Fitting a minibinder to a charged face of 1,4-dihydroxy-6-naphthoate synthase

Charged and oily side chains ask different things of a partner, and this site mixed them closely. Acids, bases and aromatic rings lay across its strands, loops and helices, so a binder had to cover nonpolar surface while accommodating the charges beside it. The target was 1,4-dihydroxy-6-naphthoate synthase from Paenibacillus, possibly a single domain of it. All structures and binding effects here were computed, and no binder was made or tested.

Target sequence: MVKPNLFCKVFIDTEIHQDELLHLINSEISGEVNKLEITNSTLIIEIRKNVEFDSVRSENLSDGFLFYKYYLEIEPFSEVVERDYIKAVADLLKKLWESNIGAVAACDFEDLLPRNSR

Starting 92-residue binder: RNFLSFERDGNRIIISASEEFEPYVRELFLNDGDDEDVEELTEETRAFLEEVFAEVENRDEIRSVRSQLARIFGGTGLGKLALQVKNEALAQ

The two are predicted to dock like this:
Amino acid sequence: MVKPNLFCKVFIDTEIHQDELLHLINSEISGEVNKLEITNSTLIIEIRKNVEFDSVRSENLSDGFLFYKYYLEIEPFSEVVERDYIKAVADLLKKLWESNIGAVAACDFEDLLPRNSR
Amino acid sequence: RNFLSFERDGNRIIISASEEFEPYVRELFLNDGDDEDVEELTEETRAFLEEVFAEVENRDEIRSVRSQLARIFGGTGLGKLALQVKNEALAQ
């Protein structure tokens, strides 16, 4: 039995600046910030600019999220219980959607995450 | 270089990338990397992906493979290539 890979990328479609995105994410997770990385007791998040950003492709392809402006790299902090980690990722996705920010998760546990019904 | 591998684990195809893969790829595409190194990486990645999709037996496996490719290649400079190979495989 192979344990699921808990590393997750979340592709972010937004016009806001990177620092504003960092602040929004930390409003949800209340972690310690170091440059573009946020760490709390549950997860470590790093914000990255997508070198493949392309607004035309992002709007015109079924996998257009691969061309969004940013993505997050998310991994569990230490030996966090898997269920608590997955819930934290789910809550972050919901926060982003509530803020009208497009967000698509790519990970081995996508079926356990909420879907953006829109 | 042995950055990428895959294996069949029952009804799933599991794709693995070494820890060095994503940093190497990002550095190559963000900086003025050697054109020969870029071409070699691109051809190796294409060949690898073609082998992965040759192992796909049904459309249910495609969703899992797509998710893994997005996790591994997305944001690195190879995301477009991964999408192209997937689309070519599905068109066949």
């Amino acid at each position: 039995m192979v344990k699921p890979n808990l590393f997750c990328k979340v592709f972010i479609d937004t016009e806001i600046h990177q620092d504003e995105l960092l602040h929004l994410i930390n409003s949800e997770i209340s972690g310690e910030v170091n440059k573009l990385e946020i760490t709390n007791s549950t997860l470590i998040i790093e914000i990255r600019k997508n070198v493949e950003f392309d607004s035309v492709r992002s709007e015109n392809l079924s996998d257009g999220f691969l061309f969004y402006k940013y993505y997050l790299e998310i991994e569990p902090f230490s030996e966090v219980v898997e269920r608590d980690y997955i819930k934290a990722v789910a809550d972050l996705l919901k926060k982003l959607w509530e803020s009208n920010i497009g967000a698509v998760a790519a990970c081995d546990f996508e079926d356990l995450l909420p879907r953006n019904s829109r | 270089r042995n950055f990428l591998s895959f294996e069949r684990d029952g009804n799933r195809i599991i794709i693995s990338a070494s820890e060095e893969f994503e940093p190497y790829v990002r550095e190559l595409f963000l900086n003025d990397g050697d054109d020969e190194d870029v071409e070699e990486l691109t051809e190796e990645t294409r060949a690898f992906l073609e082998e992965v999709f040759a192992e796909v037996e049904n459309r249910d496996e495609i969703r899992s493979v797509r998710s893994q490719l997005a996790r591994i290649f997305g944001g690195t400079g190879l995301g477009k290539l991964a999408l192209q190979v997937k689309n070519e495989a599905l068109a066949q």

In the starting model, the binder's first helix faced target Lys9, Arg48 and Glu73. Its third helix ran past Phe65, Asp108 and Asp111, a glycine-rich loop followed, and its fourth helix met Glu52, Asp63 and Phe67. Each mutant was built from, and compared with, the best design so far, the incumbent.

1. The changes E22R, F73E and L78Q together were predicted to impair binding severely. Binder Glu22, in the first helix, had paired with target Lys9 and hydrogen-bonded to Tyr71. The mutant had no reliable docked structure, leaving the cause open. Binder Phe73 and Leu78 had only grazed the target, so making them polar may have disturbed the binder's own packing.

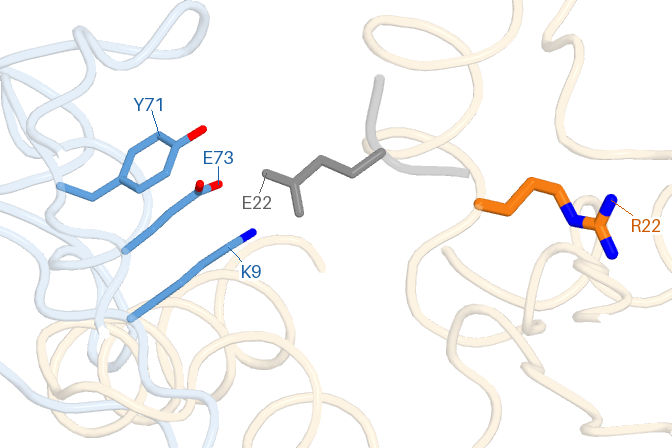
E22R overlaid on the earlier pose near target Lys9, Tyr71 and Glu73, with the old side chain gray, the new one orange and target residues blue. These views use one predicted model apiece and draw its polar contacts as dashes; only those that persist from model to model count as bonds in the text.

2. With R12L and G75Y, the binder was predicted to bind far worse. Its Arg12, on a strand, had no lasting target contact, whereas loop Gly75 had hydrogen-bonded through its backbone to target Tyr71. No dependable pose emerged. Crowding of the loop by tyrosine was a plausible cause, although the changes were not separated.

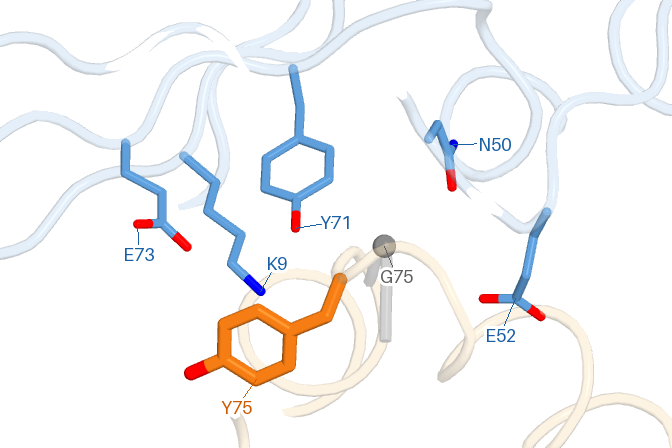
G75Y overlaid on the earlier pose near target Lys9, Glu52 and Tyr71.

3. The pair F73S and K80H was disfavored by the calculation. Binder His80, in the fourth helix, kept the backbone hydrogen bond to target Glu52 and the packing on Phe67, while losing lysine's contact with the like-charged Arg57. Binder Ser73 barely reached Glu52, like its predecessor. These contacts did not explain the decline, which might have reflected losing a phenylalanine from the binder's third helix.

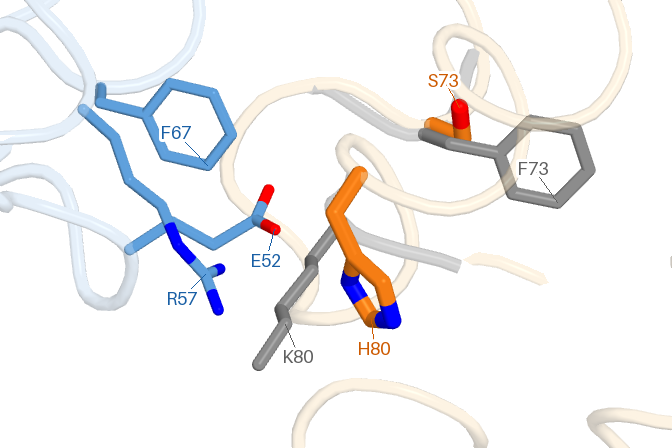
K80H and F73S with target Glu52, Arg57 and Phe67.

4. K80L alone was predicted to improve binding, and this mutant became the incumbent. Leucine preserved the contacts with target Glu52 and Phe67 and removed the positive charge beside Arg57. Further along the helix, binder Leu83 gained packing on target Leu61 and Ser62, and binder Asn87 hydrogen-bonded to Ser62. A neutral, oily side chain apparently let this helix settle more closely.

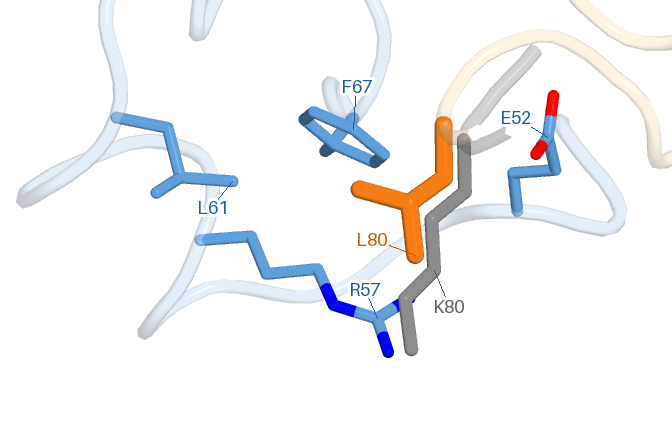
K80L with target Glu52, Arg57, Leu61 and Phe67.

5. R63H with A70V, both in the third helix, was expected to hurt badly. Histidine lost the salt bridge from binder Arg63 to target Asp111. Alanine had rested on target Phe65, and valine also reached Phe11, Leu66 and Ala106, but binder Ser67 lost its hydrogen bond to Glu110. The extra bulk may have wedged the helix away, so more contact need not have meant a better fit.

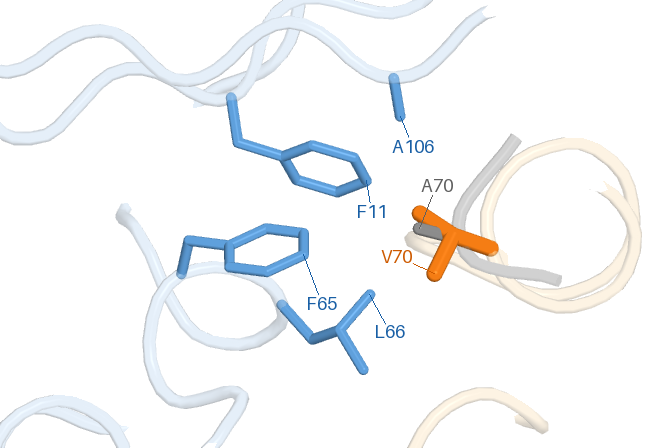
A70V with target Phe11, Phe65, Leu66 and Ala106.

6. E7N left predicted binding essentially unchanged. Neither the acid nor the amide, on the binder's first strand, made steady contact with the target. Binder Arg66 stopped packing on target Phe65, at no evident cost, and the incumbent stayed.

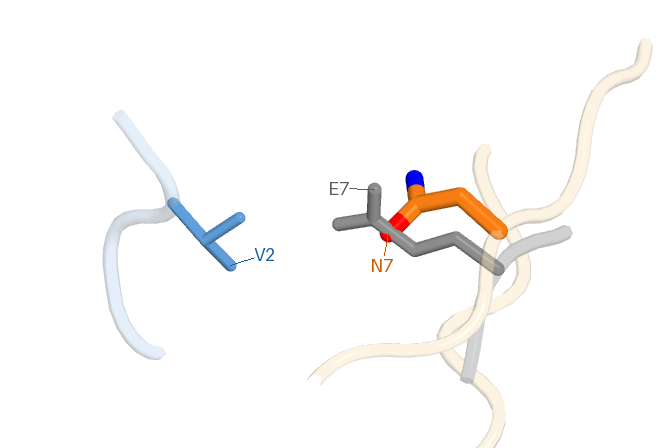
E7N with target Val2.

7. L80S was computed to be unfavorable. Serine still contacted target Glu52 and Phe67, but the neighboring contacts with Leu61 and Ser62 that had arrived with leucine disappeared. Being uncharged was therefore not enough to match leucine, whose nonpolar bulk and preference for helices probably also mattered.

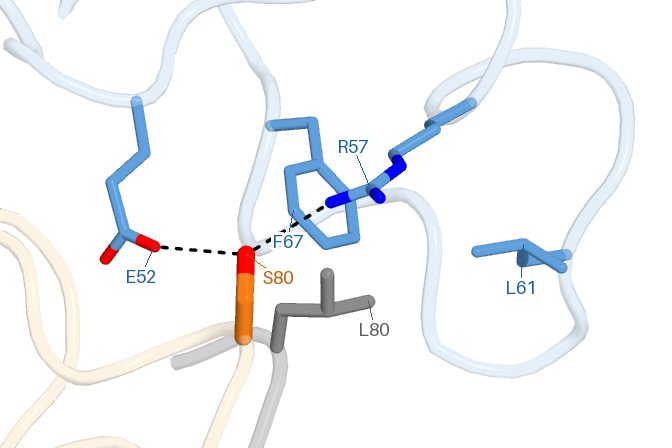
L80S with target Glu52, Arg57, Leu61 and Phe67.

8. The calculation was about indifferent to R63Q with K86M, and neither was kept. Binder Arg63 gave up its salt bridge to target Asp111, and Lys86, in the fourth helix, its bridge to Asp63. The replacements only brushed the target. These ion pairs seemed dispensable, perhaps because water competes well for such charges.

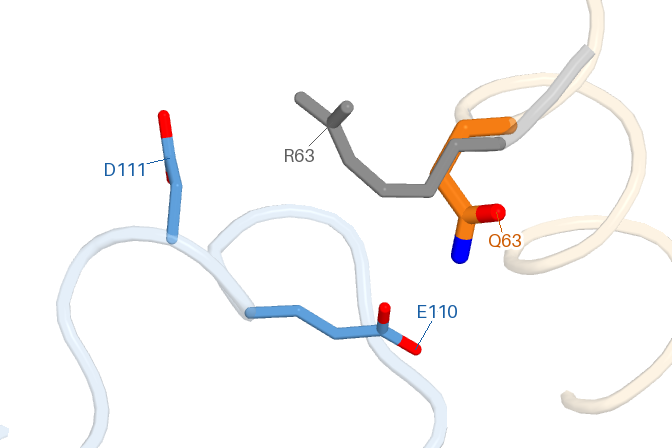
R63Q with target Glu110 and Asp111.

9. The single change G74S was predicted to impair binding drastically. Binder Gly74 had hydrogen-bonded through its backbone to target Lys9, and with serine no trustworthy pose remained. Glycine fits tight spaces and adopts backbone angles that other residues resist, and either property could have been needed at the start of this loop.

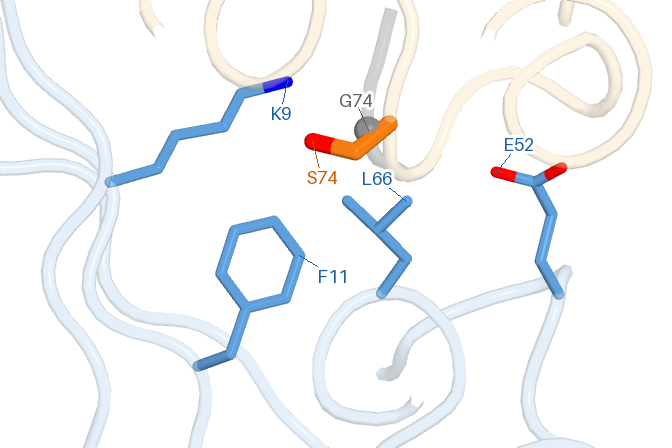
G74S with target Lys9, Phe11, Glu52 and Leu66.

10. A mutant carrying E22K and L83T was predicted to bind better, and both changes were carried forward. Binder Glu22 had paired with target Lys9 but sat near the like-charged Glu73; lysine instead formed a salt bridge with Glu73. Binder Thr83 gave up leucine's packing on target Leu61, Ser62 and Phe67, while hydrogen-bonding to Asp63 and touching Leu66. The charge reversal offered an attractive explanation, but neither change was isolated.

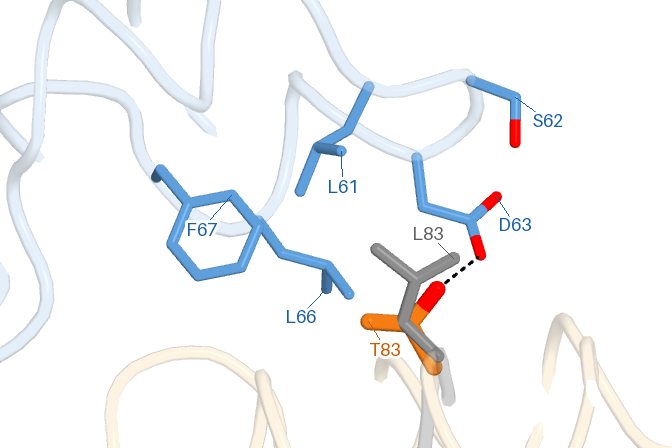
L83T with target Leu61, Ser62, Asp63, Leu66 and Phe67.

11. The combination of R63V, G75T and T76W was strongly disfavored by the calculation. Binder Gly75 had by then been hydrogen-bonding through its backbone to target Glu52, with Thr76 lightly touching Lys9, Val51 and Glu52. The mutant could not be docked with confidence. Since the salt bridge at binder position 63 had seemed dispensable, suspicion fell mainly on the added bulk in the loop.

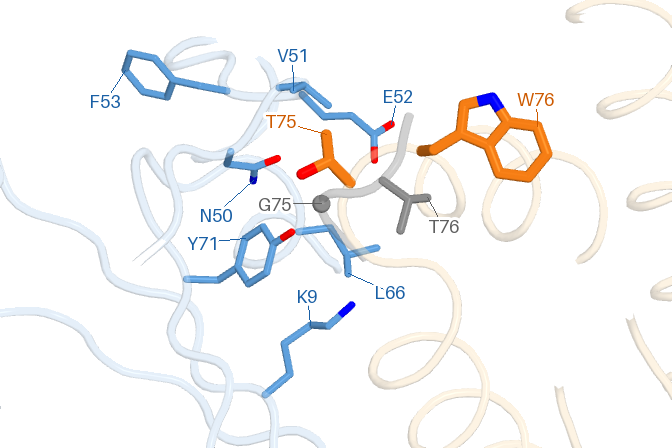
G75T and T76W overlaid on the earlier pose near target Lys9, Val51, Glu52 and Tyr71.

12. Together, T76V and K86E were expected to hurt. Binder Val76, like threonine, only skimmed the target. Binder Glu86, however, turned a salt bridge with target Asp63 into a meeting of negative charges, and binder Arg66 and Thr83 lost their contacts with that aspartate too. Repulsion was the likelier cause, though valine could have contributed.

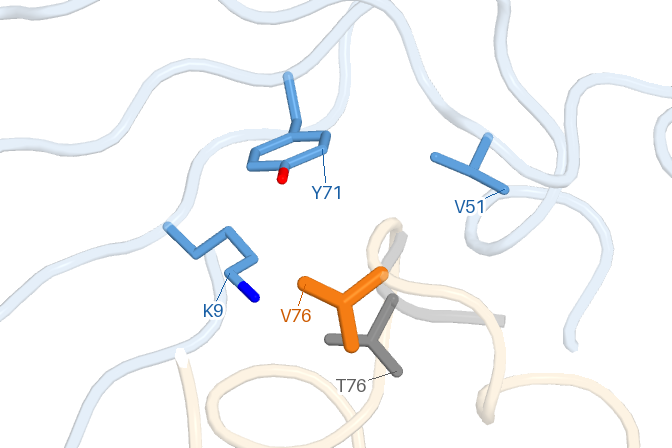
T76V with target Lys9, Val51 and Tyr71.

13. A70S with K86L made little difference to predicted binding, so the incumbent remained. Binder Ser70 lay on target Phe65 as alanine had, consistent with a position suited to small side chains. Binder Leu86 lost the salt bridge to target Asp63, again suggesting that a neutral residue was tolerable there.

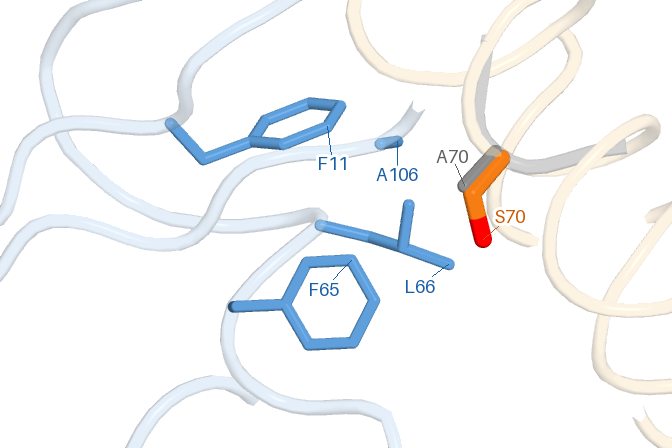
A70S with target Phe11, Phe65, Leu66 and Ala106.

14. G74Y and G79A were jointly computed to be highly unfavorable. These binder glycines had made backbone hydrogen bonds to target Lys9 and Glu52, respectively, and the mutant yielded no credible pose. With even serine poorly tolerated at position 74, tyrosine could have accounted for the result, leaving the effect of Ala79 unknown.

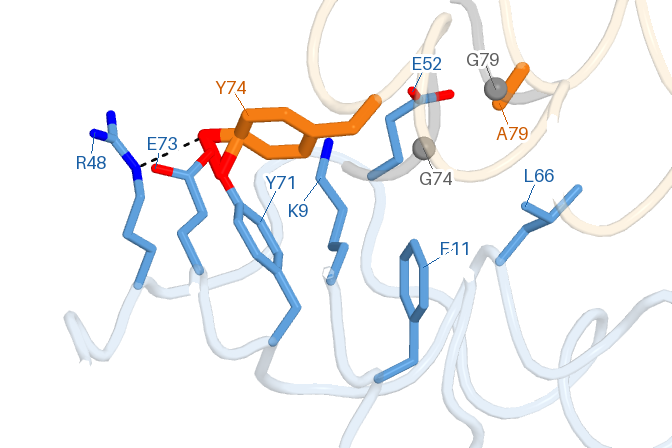
G74Y and G79A overlaid on the earlier pose near target Lys9, Phe11, Glu52 and Tyr71.

15. With K22F, R63T and R66Q, the binder was predicted to bind much worse. The old side chains had formed salt bridges with target Glu73, Asp111 and Asp63, respectively, and their replacements made little or no contact. Binder Ser67 also lost its hydrogen bond to the backbone of target Cys107. Stripping so much positive charge from opposite these acids may have been too costly, though no single loss could be blamed.

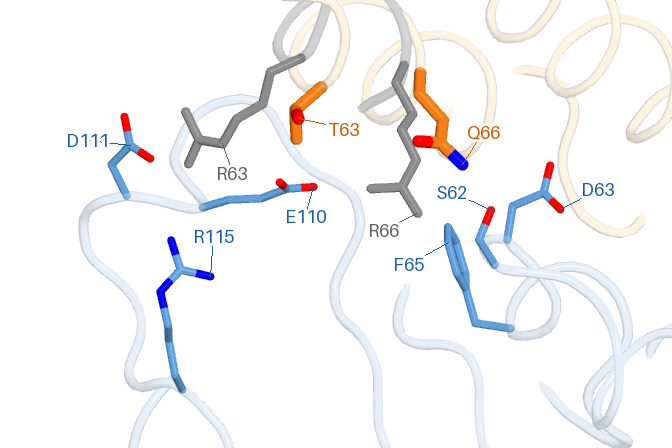
R66Q and R63T with target Asp63, Phe65, Glu110 and Asp111.

16. L30E, E55A and T83L together were favored by the calculation and were all kept. Binder Glu30, in the first helix, still packed on target Val51 as leucine had, and added a salt bridge to Arg48. Restored binder Leu83 traded threonine's hydrogen bond for renewed packing on target Leu61, Ser62 and Phe67. Binder position 55, in the second helix, stayed clear of the target. The ion pair and the packing were both plausible contributors, but their shares were unresolved.

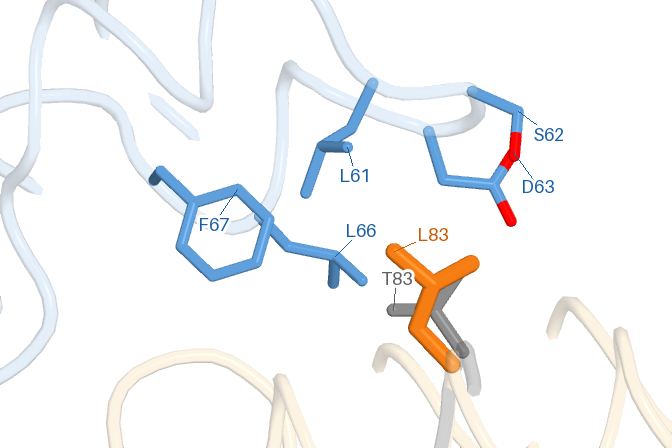
T83L with target Leu61, Ser62, Asp63, Leu66 and Phe67.

That mutant was the best overall. It differed from the start by E22K, L30E, E55A and K80L, and was predicted to bind far better, with a confidently modelled interface.

Final binder: RNFLSFERDGNRIIISASEEFKPYVRELFENDGDDEDVEELTEETRAFLEEVFAAVENRDEIRSVRSQLARIFGGTGLGLLALQVKNEALAQ

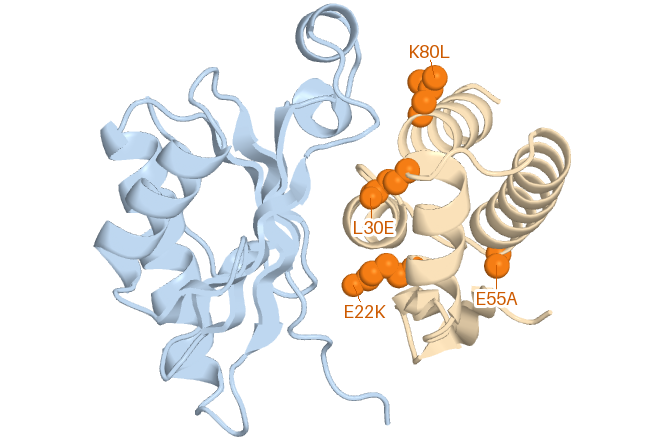
The final complex, with the target pale blue, the binder pale orange and side chains that differ from the start as orange spheres.

What did this target want? The predictions favored a glycine-rich binder loop presenting its backbone to target Lys9 and Glu52. The evidence was clearest for Gly74, while replacements of Gly75 and Gly79 were disfavored only alongside other changes. The predictions also favored leucine at binder position 80, against target Phe67, over lysine or serine. Leu83 extended that nonpolar patch, although threonine also appeared in an improved mutant. A small residue seemed best at position 70, over target Phe65.

Around these, the favored designs matched charges: binder Lys22 with target Glu73, Glu30 with Arg48, and Arg66 with Asp63, though none was tested alone. Binder Arg71 with target Asp108, and Ser67 with Cys107 and Glu110, also carried the modelled interface but were never varied. Binder positions 63 and 86 tolerated some neutral replacements. The calculations argued against bulk in the loop, a positive charge beside target Arg57, an acid facing Asp63, and removing several of the binder's positive charges at once.